# Design review: a minibinder for demethylrebeccamycin-D-glucose O-methyltransferase

The starting design was an 89-residue helical minibinder modelled against a bacterial enzyme, demethylrebeccamycin-D-glucose O-methyltransferase. Every structure and binding outcome described here was predicted by computation, and none was measured.

Target sequence: MRDHSAAIAGYWDAAAASFDEEPDHGLRADATRAAWAALLRSWLPAPPAEVLDAGCGTGSLSLLLAEDGHRVVGVDLSQKMIQRARAKFAAAQVEGRFLVGDAAVPPADGTSFDAVLCRHLIWTLPDPVAALREWVARLRPGGRLVLVEGRWGRSGEGSAPYADGAGGLPWQAGVGAADLAACVRPLVAGLRIEPLSDVQDLWGGAAVSDERYALIGEAGEIRG

Starting binder sequence: SEAEEVIEEIAELLDEFRDAVEAGDYDLAEDILYKILDDMEYLVFLNRGGKYNYLGEEAWKAIYKILAPYMSDEQKAVYQFLFKQMMNY

Modelled complex:
Amino acid sequence: MRDHSAAIAGYWDAAAASFDEEPDHGLRADATRAAWAALLRSWLPAPPAEVLDAGCGTGSLSLLLAEDGHRVVGVDLSQKMIQRARAKFAAAQVEGRFLVGDAAVPPADGTSFDAVLCRHLIWTLPDPVAALREWVARLRPGGRLVLVEGRWGRSGEGSAPYADGAGGLPWQAGVGAADLAACVRPLVAGLRIEPLSDVQDLWGGAAVSDERYALIGEAGEIRG
Amino acid sequence: SEAEEVIEEIAELLDEFRDAVEAGDYDLAEDILYKILDDMEYLVFLNRGGKYNYLGEEAWKAIYKILAPYMSDEQKAVYQFLFKQMMNY
Repeated sequence: MRDHSAAIAGYWDAAAASFDEEPDHGLRADATRAAWAALLRSWLPAPPAEVLDAGCGTGSLSLLLAEDGHRVVGVDLSQKMIQRARAKFAAAQVEGRFLVGDAAVPPADGTSFDAVLCRHLIWTLPDPVAALREWVARLRPGGRLVLVEGRWGRSGEGSAPYADGAGGLPWQAGVGAADLAACVRPLVAGLRIEPLSDVQDLWGGAAVSDERYALIGEAGEIRG
Repeated sequence: SEAEEVIEEIAELLDEFRDAVEAGDYDLAEDILYKILDDMEYLVFLNRGGKYNYLGEEAWKAIYKILAPYMSDEQKAVYQFLFKQMMNY
């Protein structure tokens, strides 16, 4: 499947230059940036926390976390996305660590995290349940899994791959909150779901018609 | 050590970068440039607290001189910020 990863990385490399034109990607509007910052603060432990941004893209959420005092590791398959994330951090004069790699299998460098954040990555994954297990395994006891996801169609049906090598995706049209919760619940000690579709500031002030939500899970305590 | 391995890799990548430029393969040269930046960032991370201060100020300046003619303004800004972080530890 390494050939499929290269094609997927190539697709996102090509998208990187215009990626931030979407309001919820670039966070250029003050109201949109403030709305995301407030939600991240409500979802994550108080800074400083060590946070993995799985599928960080151009680093917009990573930047909000770093500006709040968190220690951020961003992982993305696209070299071009990572370079744009680094440029944002340099411009803001904040430190972060960025890795080109498969966010579904983050590098095994011995690092455990206080939180794993994943926004709009899961639809691209061939085995999203395996990724969920991996992310939970990287959490410290009591750590948080924060998934910002949505559904814009029916999963697994009739769609052409979004890129060469991306065939057979179980959730290419997104995943509903109930279905995602069913996959996450066995992995965590508790979870909750926050509907986000009606929070227009997140979407550049626009009304949206599809399902958008955050799922917040808490890893169990592990006796030493 | 891990820092020594990263420094050795940077040296190898610089040789490959020069070869790619000499061959006119600027797509390959850009790919190698990204790998060098990845390694430089990792070296800054490893050197937090000054434990792995193997690659000094003069080396950072020399590497920049080699790479800068082929860097975008954004890449230059990234390099200079990493350099600043290394020098401030």

The binder laid helices 2 and 4 across a target helix, loop and strand. On helix 2, E30 formed a salt bridge with target K80, and Y34 lay against target Q79, K80 and Q83. Binder D38 and E41 paired with target R86, while Y42 and F45 rested on target R97. On helix 4, E74 and V78 met target A87, F81 sat among target F89, A90, Q93 and V94, and K84 and Q85 reached target Q93 and E95, respectively.

Each mutant was built from, and compared with, the best design up to that point, called the baseline.

## 1. Y34R and D38P

With Y34R and D38P, predicted binding deteriorated sharply relative to the starting design. Binder Y34 had covered target Q79, K80 and Q83, and D38 had bonded to target Q79 and R86. The mutant could not be placed reliably. Arginine may have been repelled by this basic patch, and proline may have distorted helix 2, but their effects were not separated.

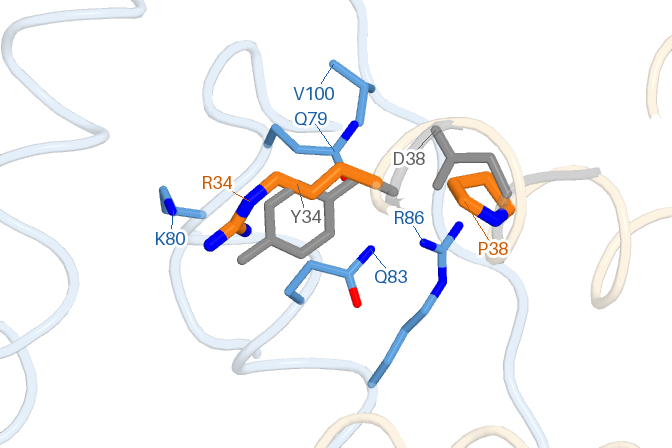
Y34R and D38P laid onto the earlier pose, with old side chains in gray, new ones in orange and target Q79, K80, Q83, R86 and V100 in blue. In every panel, a dashed line is a polar contact in that particular model; the description keeps to bonds found in a majority of the models.

## 2. V78M and F81L

Once V78M and F81L were introduced, the modelled interaction weakened greatly. Binder V78 had touched target R86 and A87, and F81 had nestled against target F89, A90, Q93 and V94. No dependable pose emerged. Leucine may have offered too little surface in place of the ring, or methionine may have been too long for valine's space.

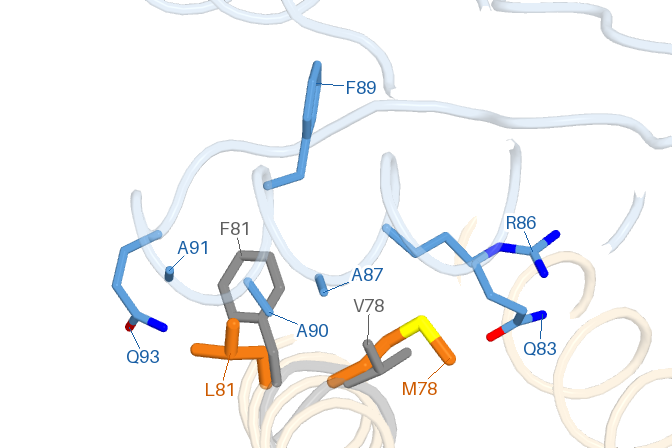
V78M and F81L laid onto the earlier pose, beside target Q83, R86, A87, F89, A90, A91 and Q93.

## 3. K51D

Swapped into the baseline, K51D boosted predicted binding and was carried forward. Neither side chain at this loop position held a steady contact with the target. Elsewhere, binder R48 gained a salt bridge to target E95 and F81 also reached E95, while Y34 lost its hydrogen bond to target K80. The benefit was presumably indirect, perhaps because a more negative binder suited this arginine-rich surface.

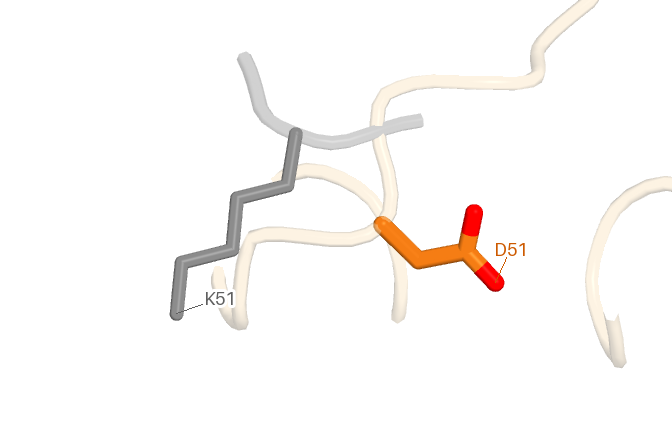
K51D, with the old binder laid onto the new pose and no target residue near enough to draw.

## 4. Y34Q

For Y34Q, the predicted verdict was a large loss. The tyrosine had lain along target Q79, K80 and Q83, and without it the binder found no convincing placement. Glutamine can still form hydrogen bonds, so the missing feature was probably the ring's broad face against those long side chains.

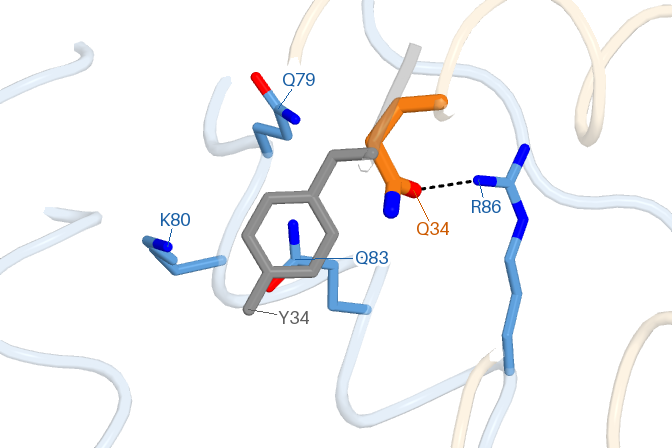
Y34Q beside target Q79, K80, Q83 and R86.

## 5. F45W and K61E

With F45W and K61E, computed binding improved over the baseline, and both were kept. Binder F45 had touched only target R97, whereas W45 spread over target R71, V73, E95, G96 and R97. Binder position 61, on helix 3, had no lasting contact before or after, and D38 lost its hydrogen bond to target Q79. The larger ring was a plausible source of the gain, although the charge reversal could also have contributed.

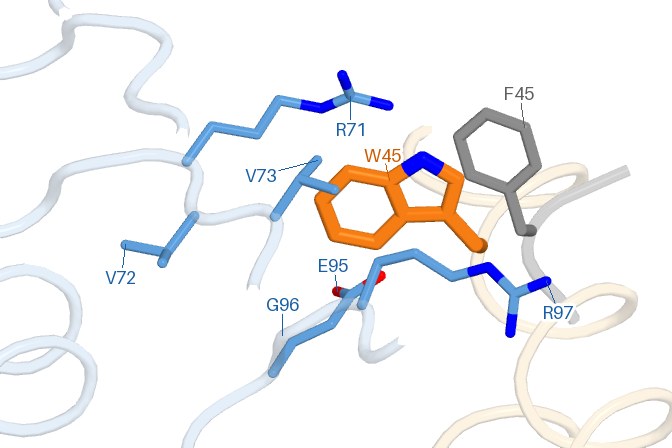
F45W beside target R71, V72, V73, E95, G96 and R97.

## 6. W45Y and F81L

After W45Y and F81L went in, the predicted interaction became far weaker. Binder W45 had covered the surface around target V73 and R97, and F81 had met target A90, Q93 and V94. Both side chains shrank, and the mutant's position was uncertain. F81L had also appeared in mutant 2, which cast suspicion on it without isolating it.

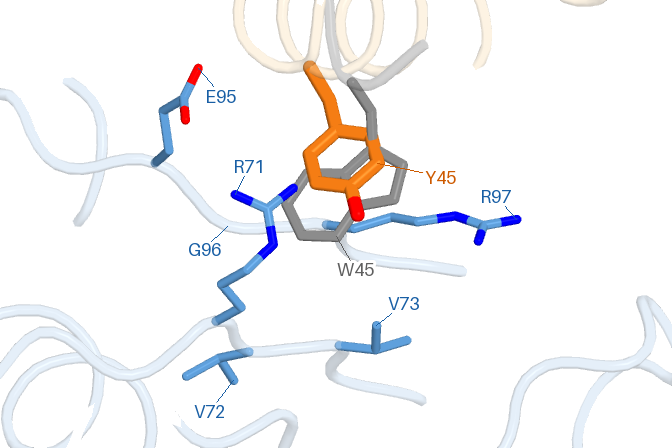
W45Y beside target R71, V72, V73, E95, G96 and R97.

## 7. V6A and E74D

Placed in the baseline, V6A and E74D enhanced modelled binding, and both were retained. Binder position 6, on helix 1, had no steady target contact in either form, and D74 leaned on target A87 as E74 had. Target E95 regained contact with binder Q85 and lost it with W45. These small shifts did not explain the gain.

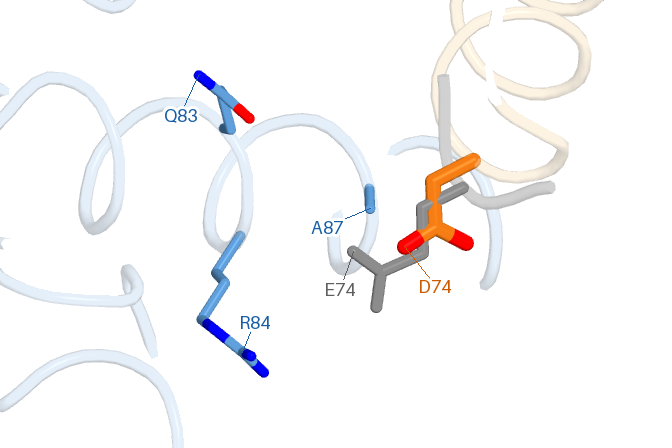
E74D beside target Q83, R84 and A87.

## 8. E41D and Y42W

The computed verdict on E41D with Y42W was a gain, and this mutant became the baseline. Binder D41 kept the glutamate's salt bridges to target R86 and R97 and its hydrogen bond to the backbone of target F98. Where Y42 had rested on target R97, W42 reached target L99 and A108. Binder V44 now met R97, and D38 lost its bonds to R97 while recovering one to target Q79. The pair seemed to add hydrophobic coverage while preserving the charged anchor at 41, but neither substitution was tested alone.

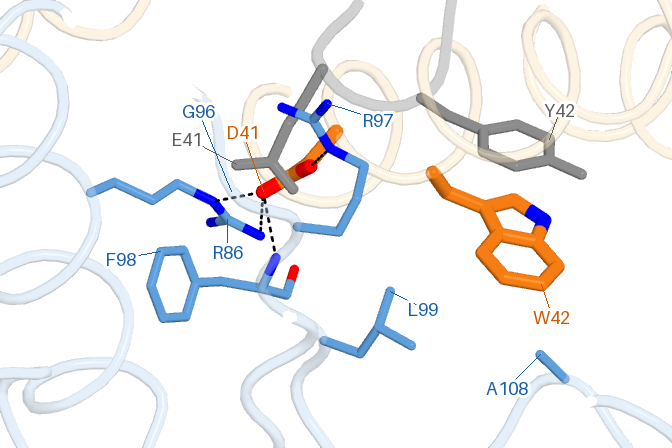
E41D and Y42W beside target R86, G96, R97, F98, L99 and A108.

## 9. L82P and Q85E

With L82P and Q85E, expected binding fell far below the baseline. Binder L82 had only grazed target R97, while Q85 had hydrogen-bonded to it and lain against target E95. No trustworthy pose remained. Proline may have disrupted helix 4 next to F81, and the new glutamate may have been repelled by target E95.

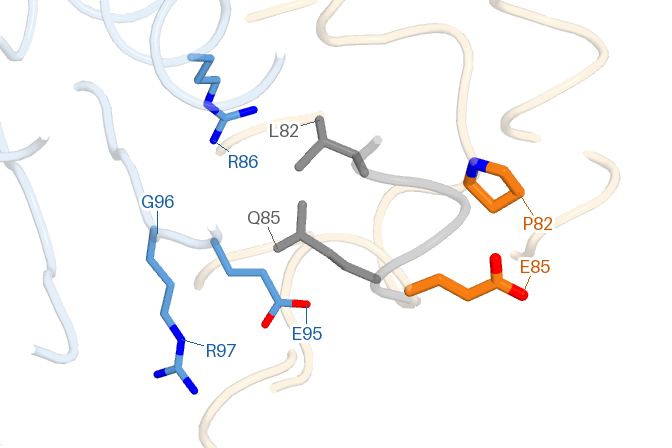
L82P and Q85E beside target R86, E95, G96 and R97.

## 10. E30L and D41N

Once E30L and D41N were introduced, the computed interaction weakened severely. Binder E30 had by then only brushed target K80, whereas D41 had engaged target R86, R97 and the F98 backbone. The mutant lacked both acids and had no well-defined placement. The richer contacts at 41 made D41N the likelier cause, though this pair could not establish that.

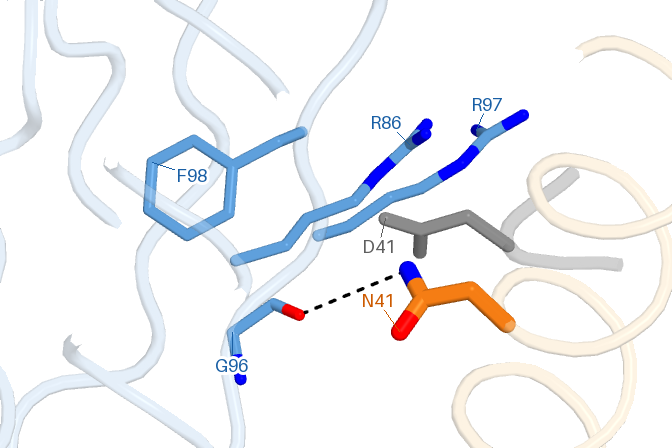
D41N beside target R86, G96, R97 and F98.

## 11. L37T and L82Y

Swapped into the baseline, L37T and L82Y impaired predicted binding. Both leucines had been at the fringe of the interface. Now T37 pressed against target R86 and Y82 hydrogen-bonded to it, but binder W42, V44 and W45 lost their contacts with target L99, R97 and T111, respectively. The new interactions at R86 apparently did not repay the packing lost along helix 2.

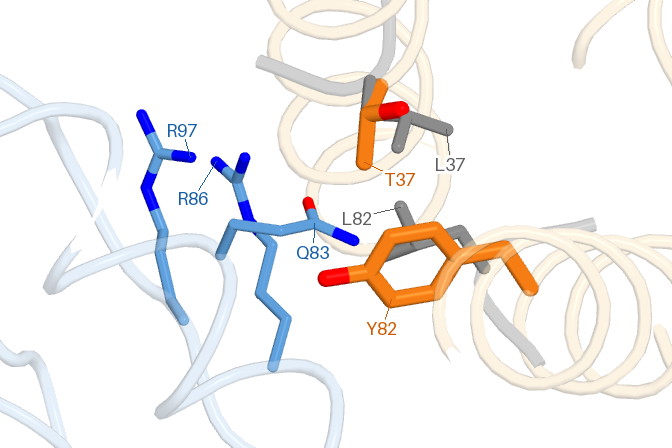
L37T and L82Y beside target Q83, R86 and R97.

## 12. Y34A and L82K

For Y34A with L82K, the modelled verdict was a heavy loss. Alanine removed the ring that had covered target Q79, K80 and Q83, and lysine put a positive charge where L82 had skimmed target R97. The binder could not be positioned with confidence. Losing the ring might have been enough, given mutant 4, and charge repulsion may have added to it.

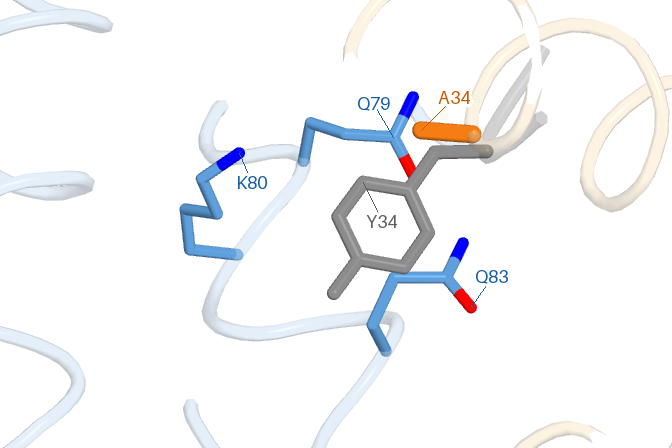
Y34A laid onto the earlier pose, beside target Q79, K80 and Q83.

## 13. F81W and Q85R

With F81W and Q85R, predicted binding deteriorated greatly against the baseline. Binder W81 still touched target F89 and A90, but exchanged packing on target Q93, V94 and E95 for R86, G96 and a hydrogen bond to the V94 backbone. Binder R85 bonded to the backbone of target G96 in place of glutamine's contacts with E95 and R97. Binder D41 also lost its salt bridge to R97, suggesting that the bulkier pair had disturbed the seating of helix 2.

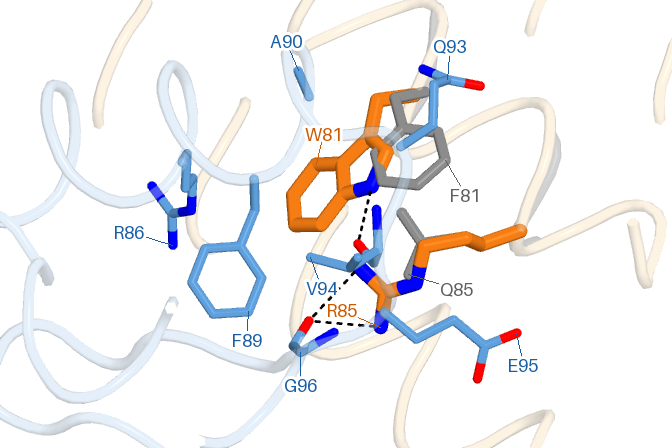
F81W and Q85R beside target R86, F89, A90, Q93, V94, E95 and G96.

## 14. D31K and F81S

After D31K and F81S were introduced, the modelled interaction weakened. Binder S81 touched only target A90, giving up the ring's contacts with F89, Q93, V94 and E95. Binder K31 lost the aspartate's glancing contact with target K80, and R48 lost its salt bridge to target E95. Serine probably left the site underfilled, but the charge reversal at 31 could have shared the blame.

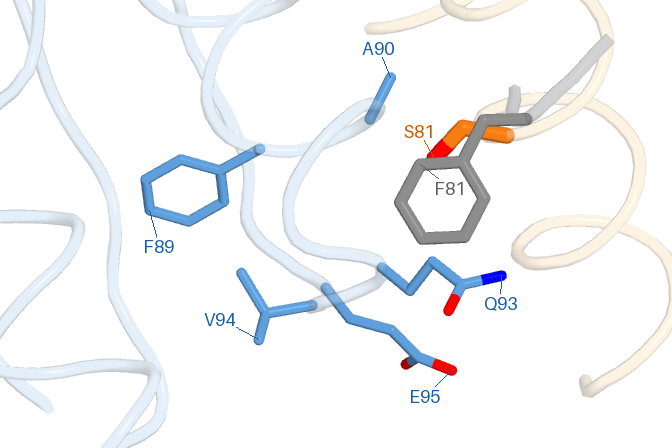
F81S beside target F89, A90, Q93, V94 and E95.

## 15. D31E and F81Y

Put into the baseline, D31E and F81Y badly impaired computed binding. Binder Y81 stayed against target F89, A90 and V94 and hydrogen-bonded to the backbone of V94 and G96, but no longer lay against Q93 or E95. Binder E31 grazed target Q79 instead of K80, R48 lost its salt bridge to target E95, and D74 left target A87. Either conservative substitution might have shifted the fit, and the added hydrogen bonds evidently did not compensate.

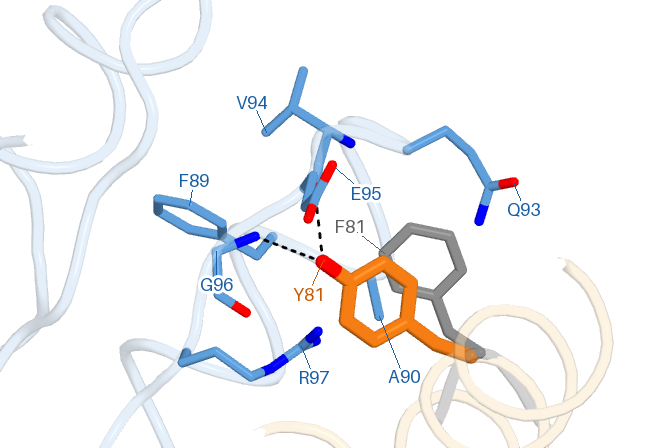
F81Y beside target F89, A90, Q93, V94, E95, G96 and R97.

## 16. D31H

The predicted verdict on D31H was a large loss. Binder D31 had scarcely touched target K80, and H31 made no steady contact. Binder Y34 also came away from K80, and R48 lost its salt bridge to target E95. So faint a direct contact did not explain the size of the loss, though a short acid near K80 may have helped align helix 2. Position 31 could therefore have contributed in mutants 14 and 15.

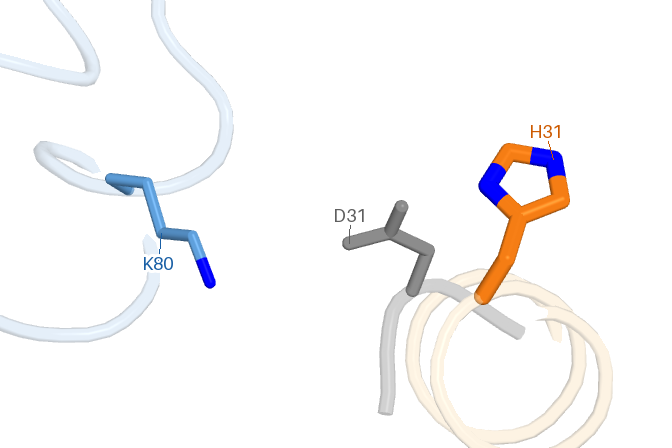
D31H beside target K80.

## 17. F81N

With F81N alone, expected binding declined from the baseline. Binder N81 touched target A90 and hydrogen-bonded to the backbone of target V94, but lacked phenylalanine's wider packing. Binder Y34 again left target K80, and R48 lost its salt bridge to target E95. This isolated substitution suggested that a well-fitted nonpolar ring was worth more here than a backbone hydrogen bond.

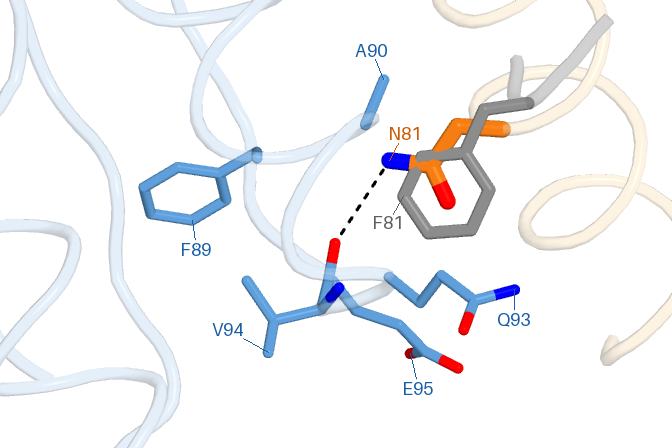
F81N beside target F89, A90, Q93, V94 and E95.

## 18. D41N

Once D41N was introduced by itself, the predicted interaction weakened drastically. Binder D41 had bridged target R86 and R97 and bonded to the F98 backbone, and the mutant had no reliable pose. Asparagine is similar in size but neutral, whereas the longer glutamate had supported the same bonds. Negative charge was therefore the likely requirement, and D41N was sufficient to account for mutant 10.

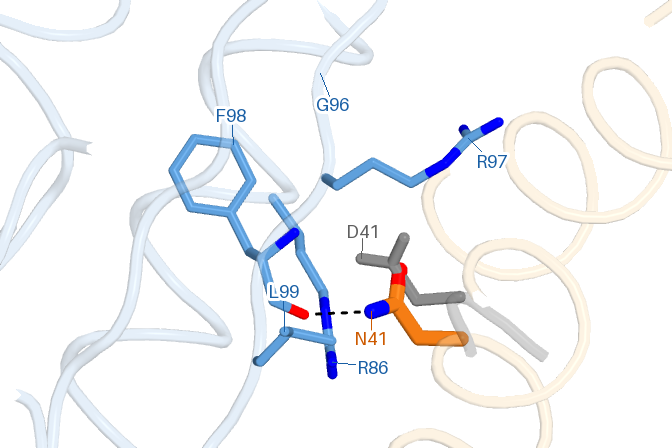
D41N beside target R86, G96, R97, F98 and L99.

## The resulting design and what the target favored

The best design was mutant 8, which carried V6A, E41D, Y42W, F45W, K51D, K61E and E74D. Its predicted binding was far better than that of the starting design, and its interface was modelled with confidence.

Final binder sequence: SEAEEAIEEIAELLDEFRDAVEAGDYDLAEDILYKILDDMDWLVWLNRGGDYNYLGEEAWEAIYKILAPYMSDDQKAVYQFLFKQMMNY

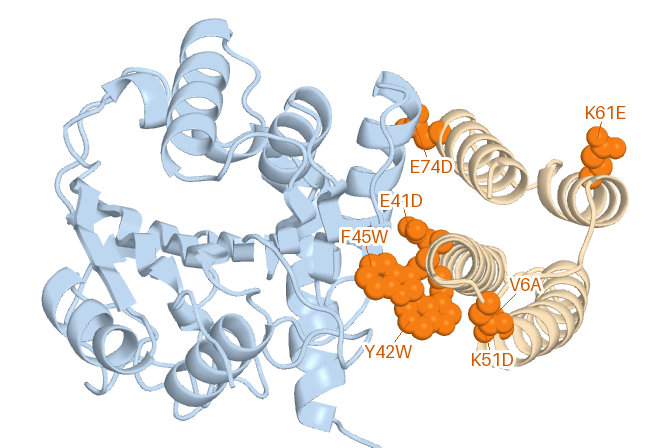
The final complex, with the target in pale blue, the binder in pale orange and side chains that differ from the start as orange spheres.

The predictions favored an acidic center flanked by aromatic rings. Single substitutions supported an acid at binder position 41 to meet target R86 and R97, tyrosine at 34 against target Q79, K80 and Q83, and phenylalanine at 81 beside target F89, A90 and V94. Aspartate was also preferred at binder position 31, despite its marginal contact, and over lysine at 51.

Tryptophans at binder positions 42 and 45, together covering target V73, R97, L99, A108 and T111, were favored on the less direct evidence of paired substitutions. Binder D38 and R48 supplied salt bridges to target R86 and E95, respectively, and binder V44, D74, V78 and Q85 completed the packing, though none of these was tested alone.

The predictions disfavored neutralizing position 41 or removing the ring at 34. Every mutant that replaced F81 fared worse, whether the new side chain was smaller, larger or more polar. So did those that put proline in an interface helix or replaced L82, always alongside another substitution. New hydrogen bonds generally seemed a poor trade for established packing and salt bridges.